Walking through a minibinder on the Dps surface, one substitution at a time

A binder for this site has to satisfy several kinds of chemistry at once. The target is a DNA starvation/stationary phase protection protein (Dps) from Eubacteriales, a family known for shielding bacterial DNA under stress. The surface in question combines helices with a connecting loop. Small greasy patches lie close to both acidic and basic side chains, and the loop offers backbone groups that want hydrogen-bonding partners. A binder must therefore bury some grease, match charges of the right sign, and reach the loop without crowding it. The structures and the verdicts on binding below all come from computation; nothing here was measured at the bench.

Target sequence: MEKLNVYLADLVGAHAKLQNMHWNVVGEHFKMVHEYTETIYRQLYEYIDKVAEYMVMNGKRPFASLKDFAENTTIAQLKSEEYKAGEVVRYSLAIVRALKESAHEIHEETECYLLQGLLEEQIASYSKHIWFLNSMIQPSHR

Starting binder, 63 residues: QLTEKEKQIEFIIKRAAKRFANAIETYEAASGDDDDEEAIETFISQLEDAVQDLIKNLTKALQ

Predicted structure:
Amino acid sequence: MEKLNVYLADLVGAHAKLQNMHWNVVGEHFKMVHEYTETIYRQLYEYIDKVAEYMVMNGKRPFASLKDFAENTTIAQLKSEEYKAGEVVRYSLAIVRALKESAHEIHEETECYLLQGLLEEQIASYSKHIWFLNSMIQPSHR
Amino acid sequence: QLTEKEKQIEFIIKRAAKRFANAIETYEAASGDDDDEEAIETFISQLEDAVQDLIKNLTKALQ
């Protein structure tokens, strides 16, 4: 359960980092990156609630304060500054990879079918985002 | 086989390793400006914070 609470903090940290980039992305491909970061962080917002509610259902106390999330997330935050679209795509890829790795570790350690099912849906979504983000980074073969 | 205390110490160390890895990936994902002193300063600050947190959590676990 301690790893799940860190994963919850990472979902919150990732949501905040993506929202920062959503607000602050500039440059070529702005619209696509602006919209895609929103797609991801809205999905993470739903995951936050599902993970926290799973913990409460099992008699555990999820992290809930800004201080708890800031102190426990492993996701490195960004300053409140402008970021180029290419940076945002690379930052987003790193975030989703970290979330997928954390979700996978918990999935392999738990015997609870409800938690396994919850994490499998999240891992499938992360895998699709990684495919899309990698495709955005890949150089043109003209 | 790990005892309960050894499992707690392992968790603390692995969490710190994730913080280090995430700080490294964030620095590597920054734009390709080789002279970005602000990105370097942010990276060093994130590493220092992770080390301080590691020391704090290990100290508490060993008491």

In the starting model, helix 1 of the binder did most of the work, running from Phe11, near the target's N-terminus, to Ala29, near the target's Arg90 and Tyr91. Helix 2 added a few contacts around the target's Gln77 and Lys79. Each mutant below is compared with the parent sequence, meaning the best design up to that point.

The first mutant carried K18I, in the middle of helix 1. Lys18 had rested against the target's Thr74 and formed a salt bridge with its Glu105. With K18I, the binder's engagement with the target was predicted to be impaired, so the parent sequence stayed as it was. Ile18 was not placed with confidence. A likely reason is that isoleucine, having no charge, could not replace the salt bridge to Glu105.

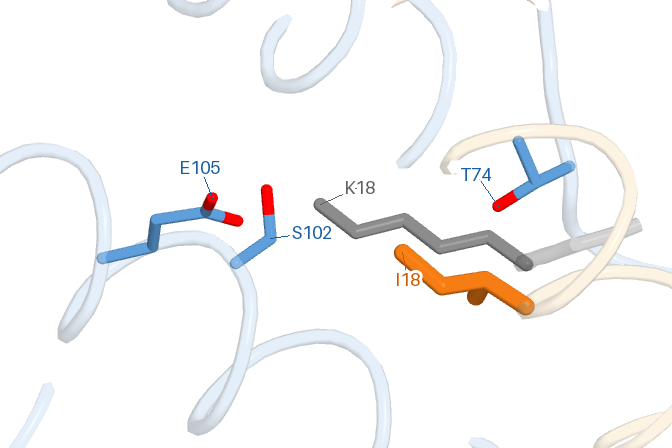
K18I is shown with the old side chain in gray, the new one in orange, and the target's Thr74, Ser102 and Glu105 in blue. Dashes in these pictures mark polar contacts in a single prediction; the description keeps to bonds found in a majority of the models.

The next mutant combined R15A + N22H, both on helix 1. Arg15 had hydrogen-bonded to the backbone of the target's Glu71 and Asn72, while Asn22 had bonded to Thr74 through both that residue's backbone and its side chain. After R15A + N22H, the binder was predicted to hold on more loosely than the parent sequence did, and neither change was kept. Neither new side chain settled into a reliable position. Alanine is too short and nonpolar to replace arginine's hydrogen bonds, but the pair was tested together, so the loss cannot be assigned to either substitution.

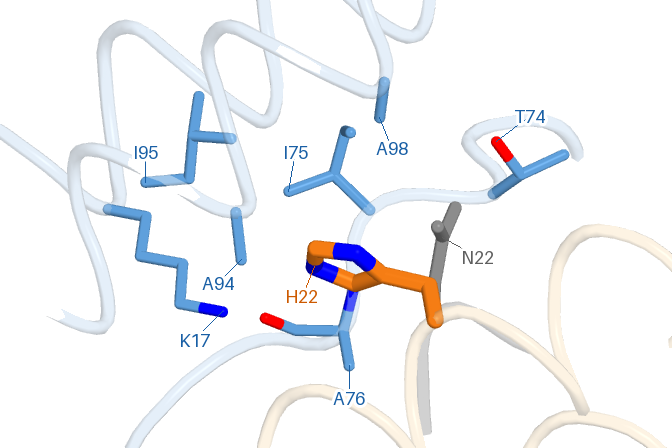
The N22H substitution is shown beside the target's Lys17, Thr74, Ile75, Ala76, Ala94, Ile95 and Ala98.

Position 22 came up again with N22S, which replaced the same Asn22 and its bonds to Thr74 with a smaller polar residue. With N22S in place, the target was predicted to be engaged far better than by the parent sequence, and this mutant became the new parent. Ser22 lay against the target's Ile75 and hydrogen-bonded to the backbone of Ala76. Serine's small size may have let it sit close to the loop while keeping a polar group there.

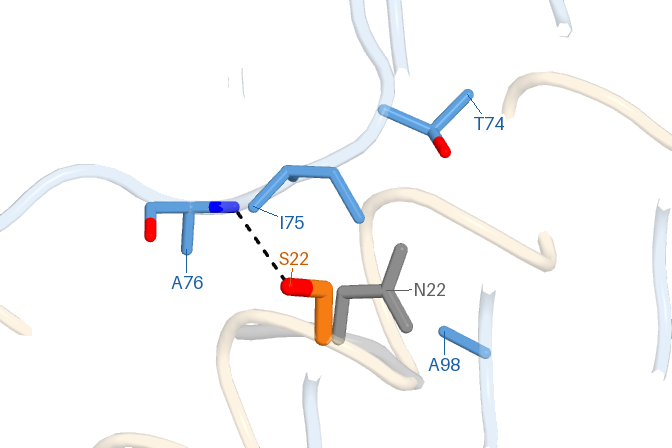
N22S is shown facing the target's Thr74, Ile75, Ala76 and Ala98.

F11Y changed a residue near the start of helix 1. Phe11 had packed against the target's Glu2, Lys3 and Val6. F11Y: by prediction, a much worse binder, and it was set aside. Tyr11 touched the same three residues, so the contacts do not account for the drop. One possibility is that the added hydroxyl was poorly accommodated where a purely greasy ring had been.

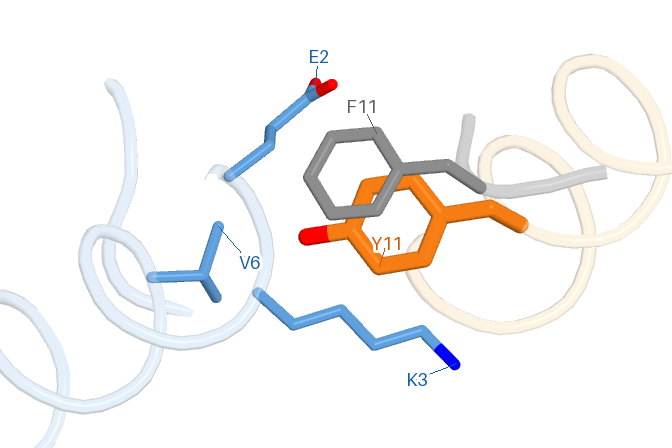
F11Y is shown against the target's Glu2, Lys3 and Val6.

R19E reversed a charge on helix 1, where Arg19 had lain against the target's Thr74. Incorporating R19E was predicted to reduce affinity sharply, and the parent sequence was retained. The model gave Glu19 no dependable placement. The target's acidic Glu71 is close by in this region, so repulsion between like charges is a reasonable suspicion.

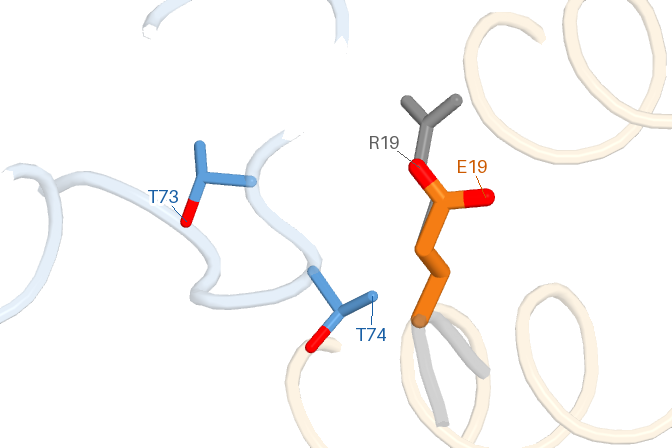
R19E is shown near the target's Thr73 and Thr74.

E25I replaced a charged residue further along helix 1, where Glu25 had packed against the target's Ala94. Following E25I, the target was predicted to be bound far worse than by the parent sequence, which therefore stood. Ile25 made only glancing contact with Ala94. Elsewhere, the binder's Ala29 lost its packing on Arg90, and its Ser31 lost its contacts with Glu87. Isoleucine's greasy surface probably found too little to bury against here.

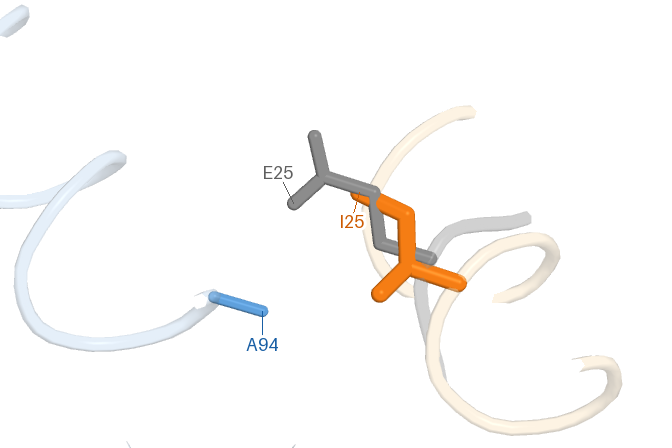
E25I is shown beside the target's Ala94.

E25N + T26D changed two neighbors on helix 1. Glu25 had again been packing on Ala94, while Thr26 had hydrogen-bonded to the target's Lys17 and packed on Tyr91. With E25N + T26D, the binder's engagement with the target was predicted to be enhanced, and the pair was carried forward into a new parent. Asn25 still packed on Ala94, and Asp26 kept Tyr91 while forming a salt bridge with Lys17. Ser22's packing on Ile75 and Ser31's contacts with Glu87 disappeared. Pairing opposite charges at Lys17 may have helped, though this mutant alone cannot separate the two contributions.

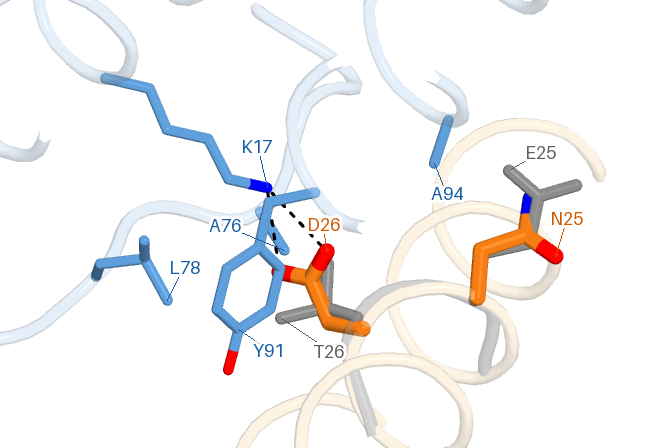
T26D and E25N are shown with the target's Lys17, Ala76, Leu78, Tyr91 and Ala94.

R15L removed the charge from Arg15, which was still hydrogen-bonding to the backbone of Glu71 and Asn72. After R15L, the binder was predicted to hold the target about as tightly as the parent sequence did, and the substitution was not adopted. Leu15 packed on the target's Val6 and Thr74. The binder's Arg19 picked up hydrogen bonds to the backbone of Glu71 and Thr73, while its Lys18 lost one to Ser102. New greasy packing may have roughly balanced the lost polar contacts.

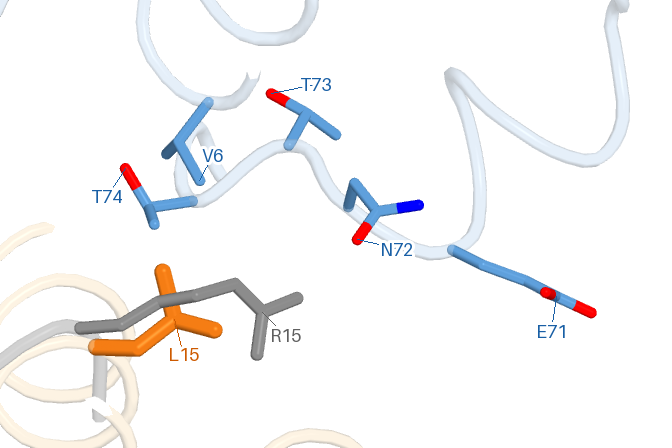
R15L is shown among the target's Val6, Glu71, Asn72, Thr73 and Thr74.

A29L enlarged a small residue near the end of helix 1. Ala29 had packed on Arg90 and Tyr91, and its own backbone had hydrogen-bonded to Arg90. With A29L in place, the target was predicted to be engaged much worse than by the parent sequence, which remained unchanged. Leu29 still packed on both residues, but the backbone hydrogen bond was gone. The bulkier side chain may have prevented the close approach that alanine allowed.

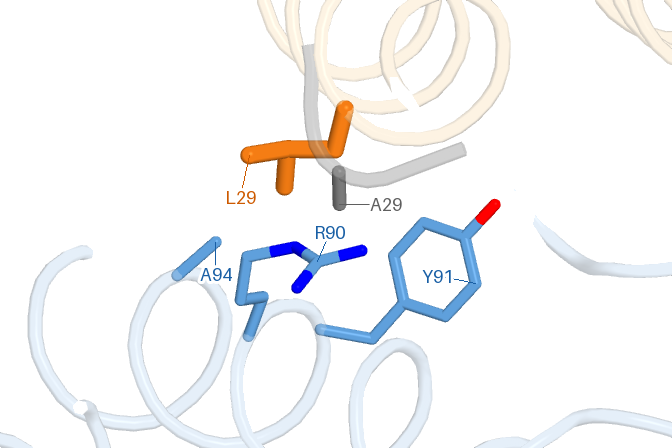
A29L is shown near the target's Arg90, Tyr91 and Ala94.

D26M returned to the position facing Lys17, where Asp26 made its salt bridge and packed on Tyr91. D26M: a far worse binder, according to the prediction, so Asp26 stayed. Met26 actually touched more of the target, packing on Lys17, Ala76, Leu78 and Tyr91. What it could not supply was a negative charge for Lys17, which is the likeliest cost.

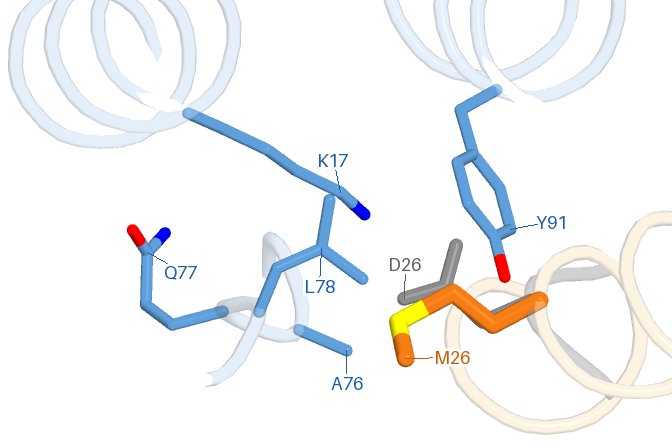
D26M is shown with the target's Lys17, Ala76, Gln77, Leu78 and Tyr91.

S22M + A29W put two large side chains on helix 1. Ser22 had been hydrogen-bonding to the backbone of Ala76, and Ala29 had its usual contacts with Arg90 and Tyr91. Incorporating S22M + A29W was predicted to reduce affinity greatly, and neither was kept. Neither Met22 nor Trp29 could be positioned reliably. Bulk where small residues had fitted is a plausible cause, but the two effects cannot be told apart.

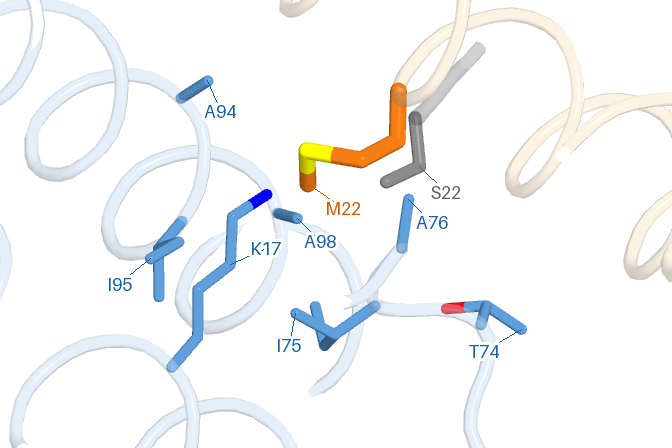
S22M is shown around the target's Lys17, Thr74, Ile75, Ala76, Ala94, Ile95 and Ala98.

A29P tested proline at the same alanine, which still contacted Arg90 and Tyr91. Following A29P, the target was predicted to be bound far worse than by the parent sequence, and Ala29 was retained. Pro29 kept its packing on Arg90 but lost Tyr91 and the backbone hydrogen bond. A new salt bridge between the binder's Lys56 and the target's Glu71 did not compensate. Proline fits poorly within helices, which may have disturbed this end of helix 1.

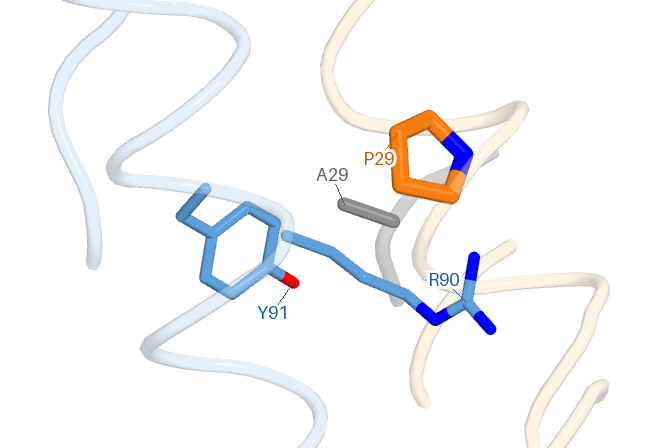
A29P is shown beside the target's Arg90 and Tyr91.

R19V + A30G paired a helix 1 residue with one in the loop just beyond it. Arg19 had packed on Thr74; Ala30 had only brushed Glu87 and Tyr91. With R19V + A30G, engagement with the target was predicted to be badly impaired, so the parent sequence carried on. Val19 still packed on Thr74, and Gly30 grazed Tyr91, but the whole binder shifted and Phe11 lost its packing on Lys3. Losing arginine's charge or adding glycine's flexibility could each have contributed.

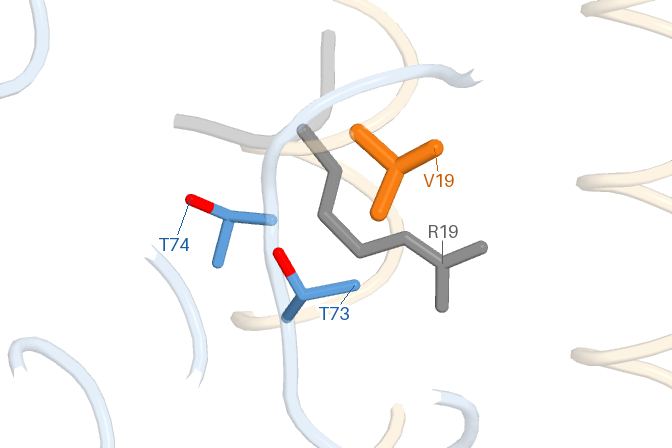
R19V is shown near the target's Thr73 and Thr74.

F11Q + D26F altered two established contacts: Phe11's packing on Glu2, Lys3 and Val6, and Asp26's salt bridge with Lys17 and packing on Tyr91. After F11Q + D26F, the binder was predicted to hold on far more loosely than the parent sequence did, and both original residues stayed. The model was unsure where either new side chain went. Glutamine gave up a greasy ring and phenylalanine gave up a charge, so either could be responsible.

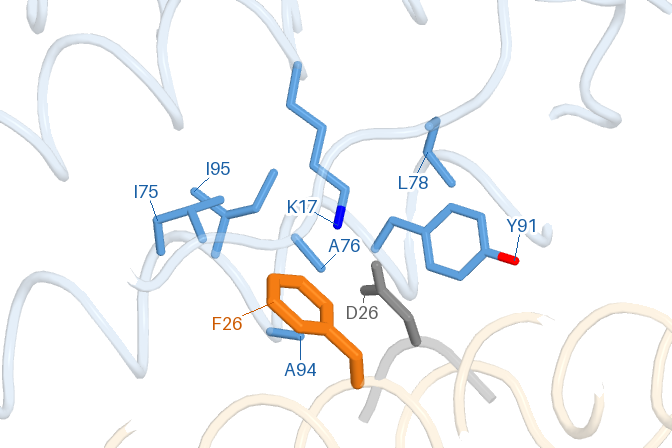
D26F is shown among the target's Lys17, Ile75, Ala76, Leu78, Tyr91, Ala94 and Ile95.

E38T + D53E moved to helix 2. Glu38 sat uncomfortably near the target's Glu81, a like charge, and Asp53 had no steady partner on the target. With E38T + D53E in place, the target was predicted to be engaged about as well as by the parent sequence, which was kept. Thr38 merely grazed Glu81, and Glu53 did much the same to Glu71. Such slight contacts are consistent with little net change.

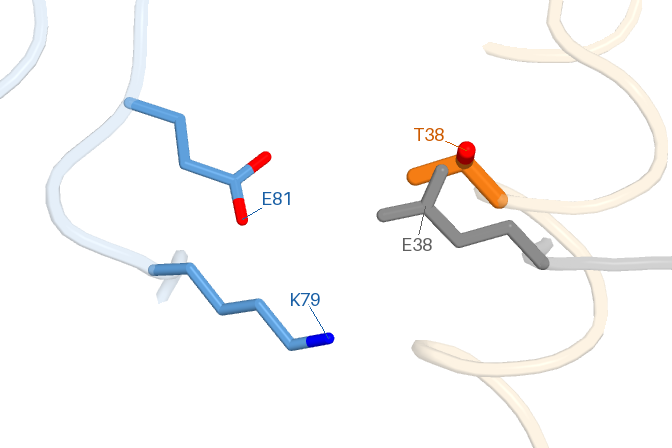
E38T is shown near the target's Lys79 and Glu81.

F11Y + Q46D joined a familiar helix 1 substitution to one on helix 2, where Gln46 lightly touched Ala76 and Gln77. Phe11 still packed on Glu2, Lys3 and Val6. F11Y + Q46D: a worse binder, as predicted, and not carried forward. Tyr11 gained a hydrogen bond to the backbone of Glu2 but lost Val6, while Asp46 kept only a faint contact with Ala76. The lost greasy contact may have mattered, though Q46D could have contributed too.

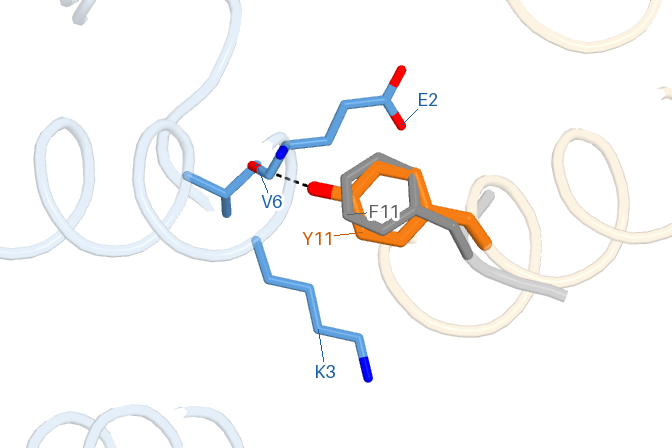
F11Y is shown in this double mutant against the target's Glu2, Lys3 and Val6.

E38R swapped the charge at Glu38, the residue facing Glu81. Incorporating E38R was not predicted to alter affinity appreciably, and the parent sequence stayed. Yet Arg38 formed salt bridges with Glu81 and Glu87, hydrogen-bonded to the backbone of Glu82 and packed on Tyr83. The contacts alone do not explain why so much new chemistry brought no clear gain.

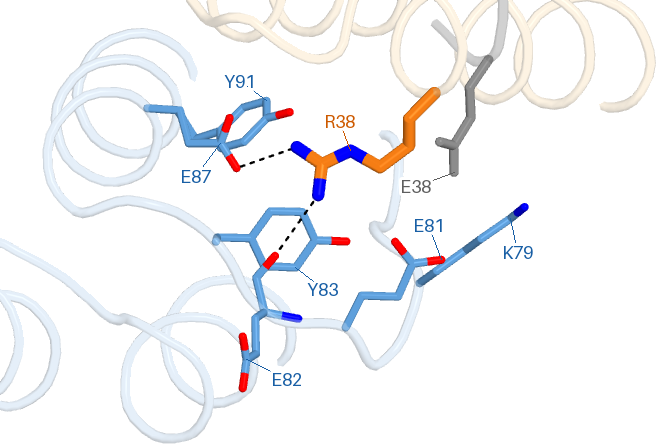
E38R is shown with the target's Lys79, Glu81, Glu82, Tyr83, Glu87 and Tyr91.

D53K changed Asp53 on helix 2, which had no steady contact with the target. Following D53K, the target was predicted to be bound better than by the parent sequence, and the substitution was adopted. Lys53 hydrogen-bonded to the backbone of Ala70 and packed on Glu71. Arg19 gained hydrogen bonds to the backbone of Glu71 and Asn72, while Arg15 shifted toward Thr74. Placing a positive charge beside acidic Glu71 is the simplest explanation.

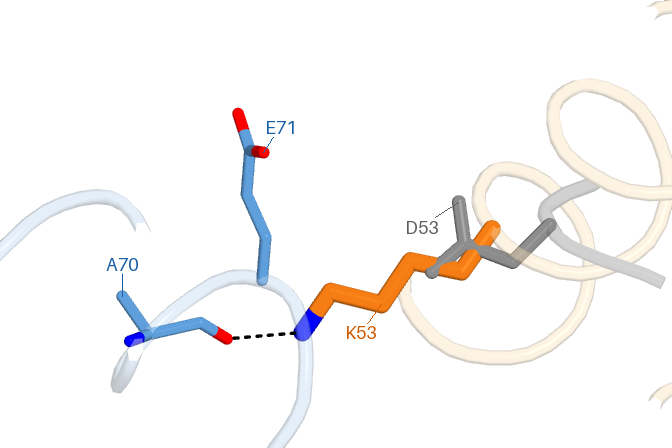
D53K is shown beside the target's Ala70 and Glu71.

That last mutant was the best overall, combining N22S, E25N, T26D and D53K, and it was predicted to bind far better than the starting design.

Final binder: QLTEKEKQIEFIIKRAAKRFASAINDYEAASGDDDDEEAIETFISQLEDAVQKLIKNLTKALQ

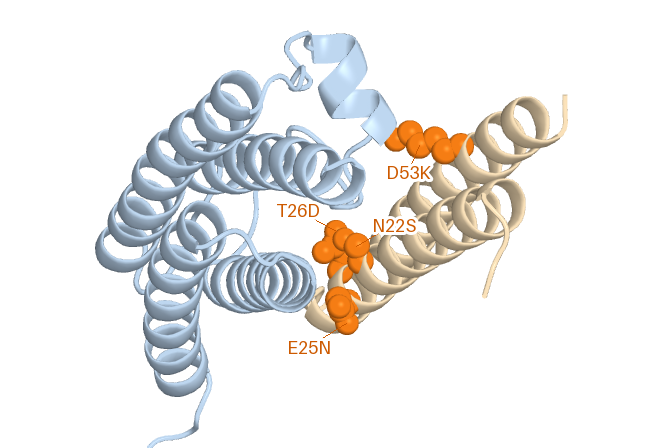
The whole final complex is shown with the target in pale blue, the binder in pale orange, and the side chains that differ from the start as orange spheres.

Taken together, the predictions favor a binder whose first helix carries most of the interface. Position 11 wants a greasy aromatic ring against Glu2, Lys3 and Val6; phenylalanine outdid tyrosine twice, once alone and once alongside Q46D. Position 18 wants a positive charge for Glu105. Position 19 also appears to want arginine, clearly over glutamate and less certainly over valine, which was tested only with A30G.

Position 22, beside the loop, favors small, polar serine. Position 26 wants aspartate to pair with Lys17, since methionine did far worse despite touching more. Position 25 accepts asparagine but not isoleucine, though asparagine's own benefit was never separated from that of Asp26. Position 29 should stay alanine: leucine and proline each cost a great deal, and tryptophan fared no better in a pair.

On helix 2, position 53 favors lysine near Glu71. Other positions look more forgiving. Leucine matched arginine at 15, and changes at 38 made little difference, even when they added salt bridges. Position 46 remains unresolved.

What to avoid, then, is bulk at 22 and 29, negative charge at 19, and loss of the charges that pair with Lys17 and Glu105. The wider lesson is that more contacts did not reliably mean better predicted binding; the right size and charge at each position mattered more.